# Side-chain swaps in a nanobody against a WXG100 family protein

A helical surface offers a binder few deep pockets, so side chains must settle between ridges of charged, polar and greasy groups, burying enough hydrocarbon without stranding a charge away from water. That was the problem at this site on a WXG100 family type VII secretion target from Lachnospiraceae. The structures and binding effects described here were a prediction model's presumably reasonable guesses, and none was measured.

Target sequence: MMMDVHLKVTPEELKVKAEQVNGHLSALRQRFQSMEQSVNRSASYWQGEAGDMHRRDYQERKEGIGEIFRRLSEQVSDLQAIAANYQESERQVSEFLGDLPSDVIL

Starting nanobody: QVQLVESGGGSVQAGGSLRLSCAASGSIDDIEATGWFRQAPGKEREGVAALDWLFDFAYYANSVKGRFTVSLDNAKNTVYLQMNSLKPEDTALYYCAATSDFNVIPLTEKAFDYWGQGTQVTVSA

Predicted starting complex, target first:
């Protein structure tokens, strides 16, 4: 059975979604930056094996977390590129229609 | 508010090396990424390299990959651009840039909020 329902997305809606995701990424990134500062500062007051392990565990996980942010940032960039391509296609059709006599239908 | 001061520009013969420095001051705790841009006479400014300060990812324009390296000295809040195997086409005014809101793939001017004054690099044949 073929899906009868589909979603129509405009270039403007794609831009809005990309901006929303971008805002969430920025907020999460800022929270993570604050966490890293706290982890780094802990070396001055939390010393010994447990403190060293905490900081080491953070560093070991950092690469994976960074990859997630990089992938999400690339997806935002891709959405922005898709929206721009849609806008150009709509502009080209609009210019074509504007050049036609009023009694021609596309 | 972030201030950026570039240094290390100069003249060198093709095949030579230079290291540019960019010292950051002000609201540096908010910096998420820095970038290097360049503008040759009569051309638009283009992205050269960028560094994610949080995750240490480096990004390079294809024209400089393998020849340029970006790095960060966290203790000095200073970003370096090591430029090796320089070519005459690398001649340009080089700018350091920074952002507190790194939310796109780097190497575009719109990704960066703060800009230095620039330092000249001249590579003679």

Residues are numbered sequentially along each chain, without an antibody numbering scheme. Every swap was in one of the nanobody's binding loops, CDR1 to CDR3, and each variant was compared with its parent, the best design up to that point.

1. N103S shortened a polar side chain in CDR3. The starting design could not be placed reliably on the target, so Asn103 had no known partners. Predicted binding after the swap was about the same. Ser103 formed a hydrogen bond to target Asn22, but this brought no clear benefit, and the parent stayed.

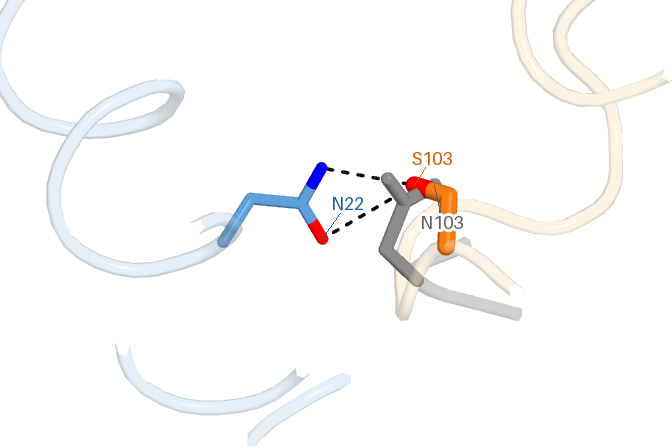
N103S is shown beside target Asn22, with the old side chain in gray, the new one in orange and target residues in blue. Each close-up shows one of several predicted models, with close polar atoms joined by dashes; a bond that most other predictions lack is treated as absent in the text.

2. E32D+F55E+I105R shortened an acid in CDR1 and replaced hydrophobic residues in CDR2 and CDR3 with charged ones. The old residues had no dependable contacts. In a word, the prediction was worse, and the swaps were dropped. The variant also lacked a settled position, so contacts could not explain the decline, though giving up greasy surface may have contributed.

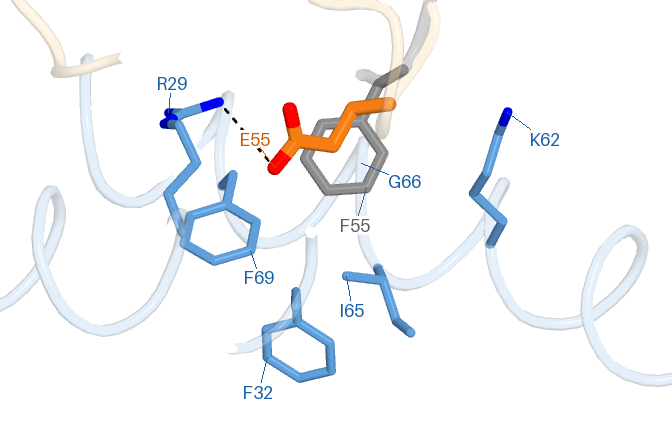
F55E is shown with target Arg29, Phe32, Lys62, Ile65, Gly66 and Phe69.

3. F55W+F102L+N103D enlarged one ring, removed another and added an acid, again at positions with no established partners. This variant was expected to bind much like the parent, which was retained. Its placement remained uncertain, so the tie said little about any of these side chains.

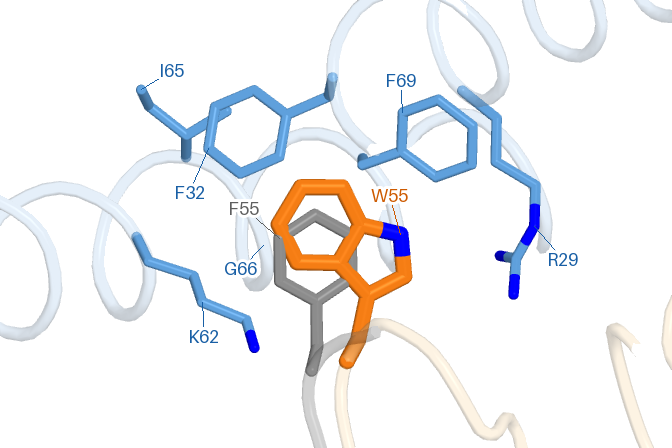
F55W is shown with target Arg29, Phe32, Lys62, Ile65, Gly66 and Phe69.

4. D52N+N103G+V104Y neutralized a CDR2 acid and put a flexible glycine beside a bulky ring in CDR3. What the old residues touched was unknown. The combination impaired predicted binding and was discarded. With no trustworthy arrangement of the complex, the loss could not be traced to a particular swap.

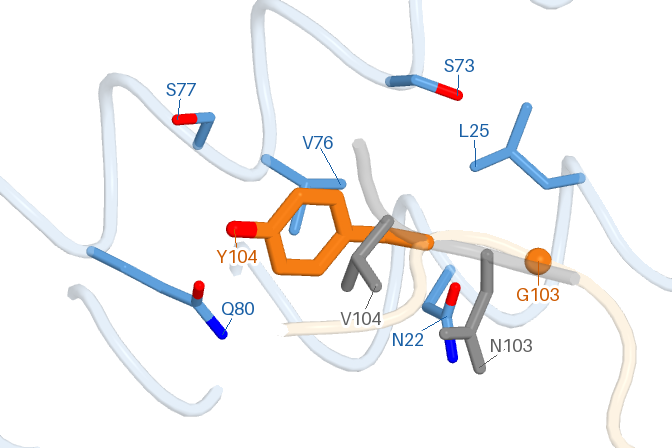
V104Y and N103G are shown with target Asn22, Leu25, Ser73, Val76, Ser77 and Gln80.

5. I105F exchanged a branched CDR3 side chain, still without defined contacts, for an aromatic ring. Predicted binding after the swap was stronger, and this became the parent. The nanobody now took a definite position, with Phe105 against target Ser77. A broad, rigid ring plausibly gave the loop a better resting surface on the helix.

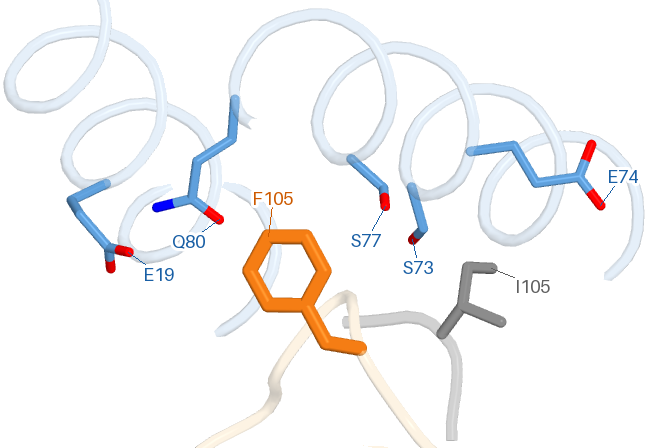
I105F is shown with target Glu19, Ser73, Glu74, Ser77 and Gln80.

6. L54E+F55Y made the tip of CDR2 more polar. Leu54 had lain against target Arg29, Phe32 and Gln33, with its backbone hydrogen-bonded to Lys62, while Phe55 had covered target Lys62, Ile65, Gly66 and Phe69. The computed verdict was far worse, and the pair was rejected. The nanobody lost its defined position. Burying a carboxylate or hydroxyl on this largely hydrocarbon patch was probably costly, although the two effects could not be separated.

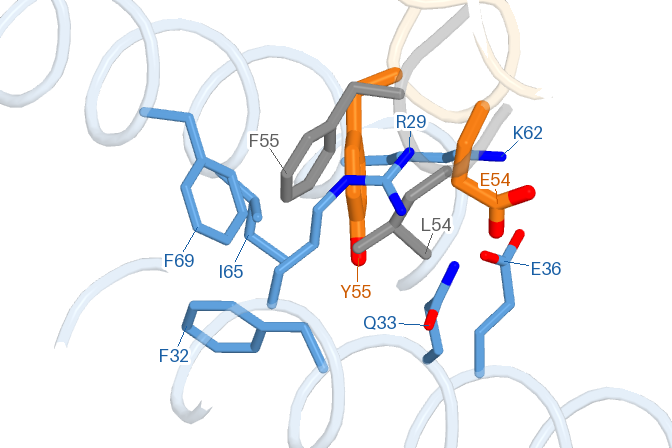
F55Y and L54E are shown with target Arg29, Phe32, Gln33, Glu36, Lys62, Ile65 and Phe69.

7. L54F put a ring in place of the same leucine, which sat on target Arg29, Phe32 and Gln33. The variant was predicted to bind more tightly and took over as parent. Phe54 preserved those contacts and the backbone hydrogen bond, and extended its packing to target Glu36 and Lys62. Long charged side chains have hydrocarbon stems, which the larger ring likely exploited. Elsewhere, the backbone of binder Glu32 bonded to target Arg29, and binder Tyr59 and Asn103 met target Ser73 and Asn22, respectively.

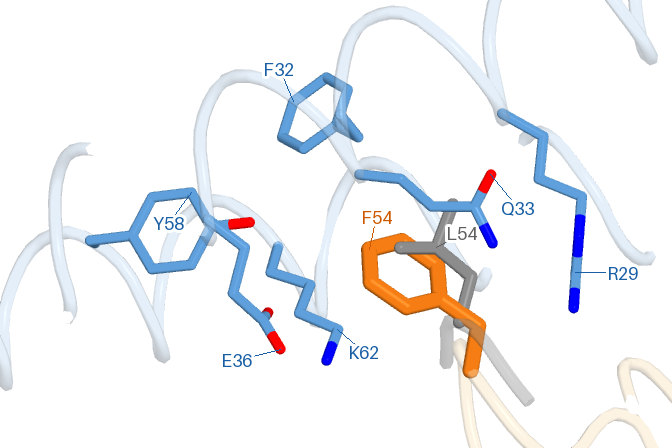
L54F is shown with target Arg29, Phe32, Gln33, Glu36, Tyr58 and Lys62.

8. P106L+A111R changed two CDR3 residues that had no persistent contact with the target. Together they improved predicted binding and were carried forward. Arg111 formed a salt bridge with target Glu19, while Leu106 found no steady partner. Binder Val104 gained contact with target Val76 and a backbone hydrogen bond to Ser77, binder Phe55 reached target Phe32, and binder Asn103 lost its hold on target Asn22. Either the charge pair or a loop freed from proline could have been responsible.

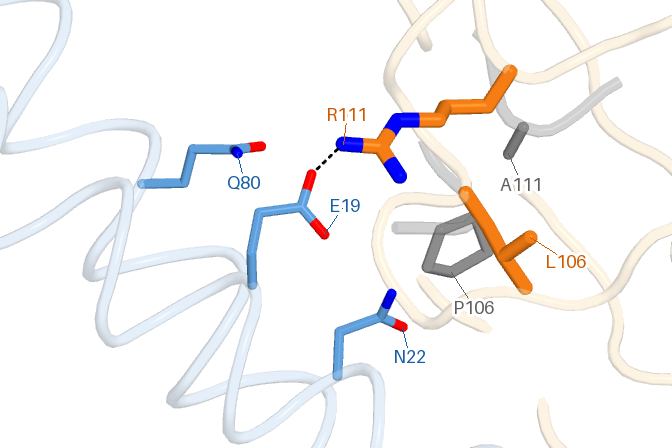
A111R and P106L are shown with target Glu19, Asn22 and Gln80.

9. A33Q+N103S+V104A altered CDR1 and CDR3. Ala33 had no lasting partner, and Asn103 only grazed target Asn22 and Ser26. Val104 had touched target Asn22, Leu25, Ser73 and Val76, with backbone hydrogen bonds to Asn22 and Ser77. Predicted binding was stronger, making this the next parent. Gln33 made no steady contact, Ser103 brushed target Asn22, and Ala104 gave up Leu25 but held the backbone bonds. Binder Phe57 gained target Ser73 and binder Tyr59 gained Ser77 and Asp78, while some contacts with target Arg29 lapsed. Smaller CDR3 side chains may have let the nanobody reseat, but no swap could be credited alone.

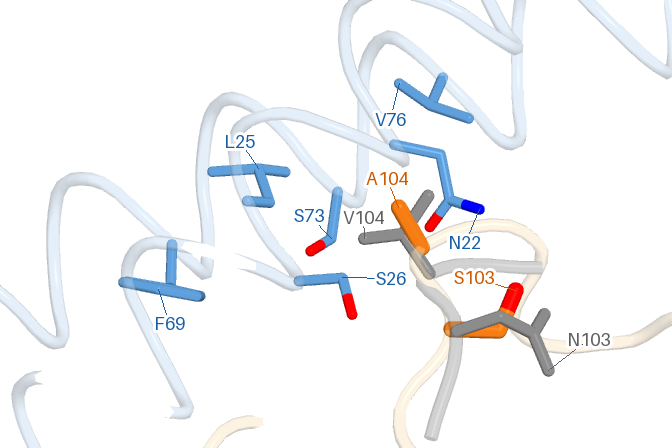
V104A and N103S are shown with target Asn22, Leu25, Ser26, Phe69, Ser73 and Val76.

10. F54M+Y59F+F102H changed three aromatic residues. Phe54 had spanned the patch from target Arg29 to Lys62, Tyr59 had hydrogen-bonded to target Asp78, and Phe102 had rested on target Leu25, Ser26, Arg29 and Phe69. The prediction came out far worse, so the parent stood. Met54 no longer packed against Glu36 or Lys62, and Phe59 lacked the hydroxyl for Asp78. His102 bonded to Ser26 but left Leu25 and Phe69, and the CDR3 backbone lost its bonds to target Ser77. These losses probably added up.

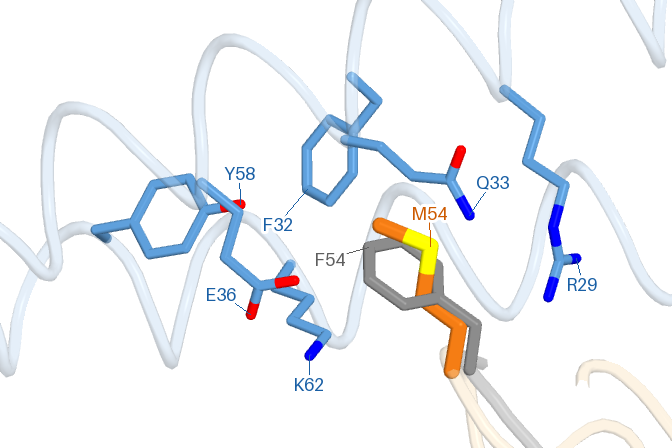
F54M is shown with target Arg29, Phe32, Gln33, Glu36, Tyr58 and Lys62.

11. T108L removed a CDR3 threonine that hydrogen-bonded to target Gln80. The variant was modelled to bind about as well as the parent and was not adopted. Leu108 only skimmed Gln80. The lost bond was apparently worth little, as is common where water can substitute for a partner.

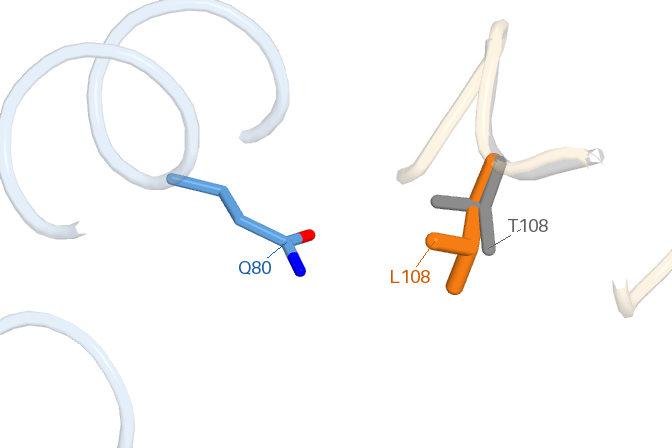
T108L is shown beside target Gln80.

12. E32W replaced a CDR1 acid that made a salt bridge with target Arg29 and a hydrogen bond to target Gln33. The swap weakened predicted binding and was set aside. Trp32 leaned on both residues, but that contact seemingly could not repay the loss of charge pairing and hydrogen bonding.

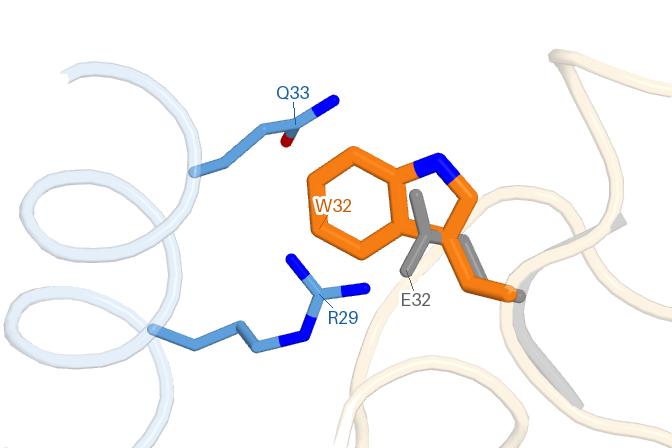
E32W is shown with target Arg29 and Gln33.

13. F57P took away a CDR2 ring that lay across target Phe69, Arg70 and Ser73. Predicted binding afterward was much weaker, and Phe57 stayed. Pro57 reached only Arg70, and binder Leu106 lost target Ser73, despite new contacts elsewhere with target Arg29. Proline probably left the helix face uncovered and may also have strained the backbone.

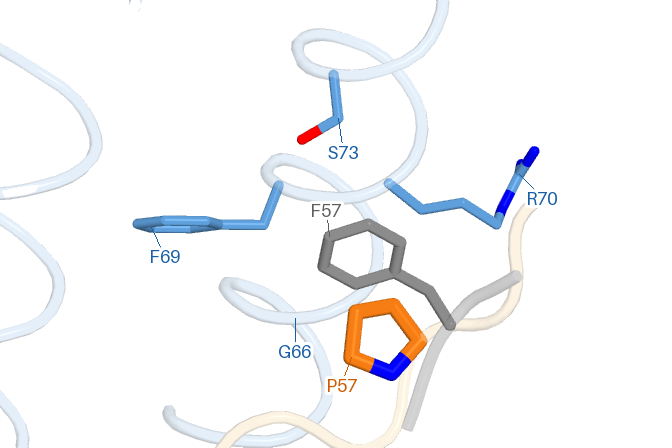
F57P is shown with target Gly66, Phe69, Arg70 and Ser73.

14. D30S removed a CDR1 charge that had no regular partner on the target. The predicted effect was essentially neutral, and the parent was unchanged. Ser30 made no steady contact either, consistent with a position outside the interface.

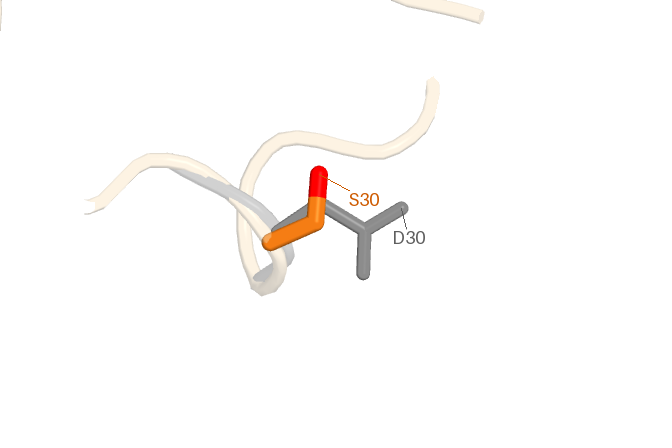
D30S is shown with no target residue near enough to draw.

15. L106N put an amide in place of a CDR3 leucine that, in this parent, touched target Ser73 and hydrogen-bonded through its backbone to Ser77. The variant was predicted to bind far more loosely and was rejected. Asn106 lost both interactions and merely brushed target Gln80, while binder Glu32 and Phe55 picked up contacts with target Arg29. Leucine's shape and greasiness had likely held this stretch of backbone against the helix.

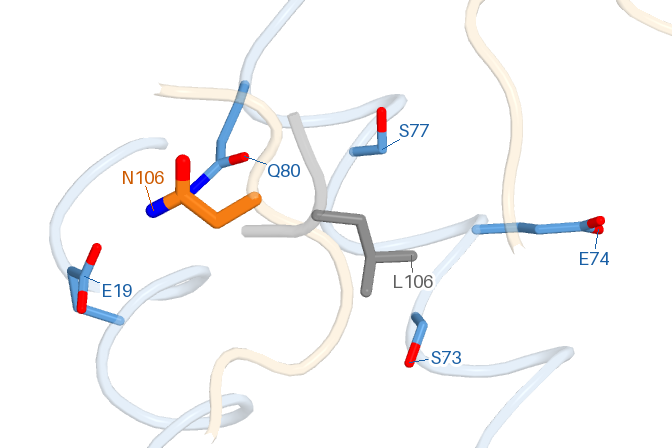
L106N is shown with target Glu19, Ser73, Glu74, Ser77 and Gln80.

16. F54Y+Y59L+L106I added a hydroxyl, removed a ring and shifted a branch point. Phe54 had occupied the patch around target Phe32, Tyr59 had engaged target Glu74, Ser77 and Asp78, and Leu106 had held target Ser73 and Ser77. The set reduced predicted binding and was not kept. Tyr54 added hydrogen bonds to target Glu36 and the Phe32 backbone, and binder Lys65 paired with target Glu74. However, Leu59 traded Ser77 and Asp78 for Ser73, and Ile106 had no stable contact. The losses seemingly outweighed the gains, leaving the merit of Tyr54 alone unresolved.

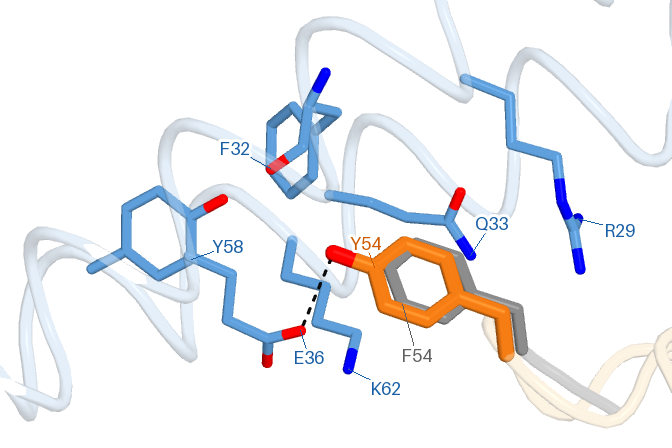
F54Y is shown with target Arg29, Phe32, Gln33, Glu36, Tyr58 and Lys62.

The best design overall was variant 9, carrying A33Q+L54F+N103S+V104A+I105F+P106L+A111R. It was predicted to bind far better than the starting nanobody, with a confidently modelled interface.

Final nanobody: QVQLVESGGGSVQAGGSLRLSCAASGSIDDIEQTGWFRQAPGKEREGVAALDWFFDFAYYANSVKGRFTVSLDNAKNTVYLQMNSLKPEDTALYYCAATSDFSAFLLTEKRFDYWGQGTQVTVSA

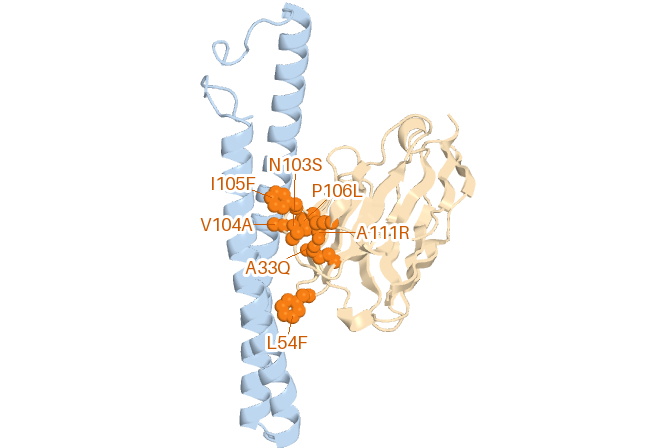
The whole final complex is shown with the target in pale blue, the binder in pale orange and side chains that differ from the start as orange spheres.

Against this target, the predictions favored a broad aromatic footprint. In CDR2, Phe54 covered the patch around target Phe32, Phe55 lay over target Ile65 and Gly66, and Phe57 crossed target Phe69 and Arg70. In CDR3, Phe102 reached target Leu25 and Phe69, while Phe105 finally sat among target Ala18, Glu19, Asn22, Val76 and Gln80. Single swaps supported the rings at 54, 57 and 105 most directly. A small residue at 104 and leucine at 106 accompanied backbone hydrogen bonds to target Asn22 and Ser77.

The favored polar residues had matching partners: binder Glu32 and Asp52 paired with target Arg29, and binder Tyr59 bonded to target Asp78. Positions 30 and 108 tolerated the swaps tried, and the Arg111 salt bridge was not among the final steady contacts. The predictions argued against tryptophan at 32, proline at 57 and asparagine at 106, and, less directly, against making 54, 55 or 102 more polar at the expense of hydrophobic packing.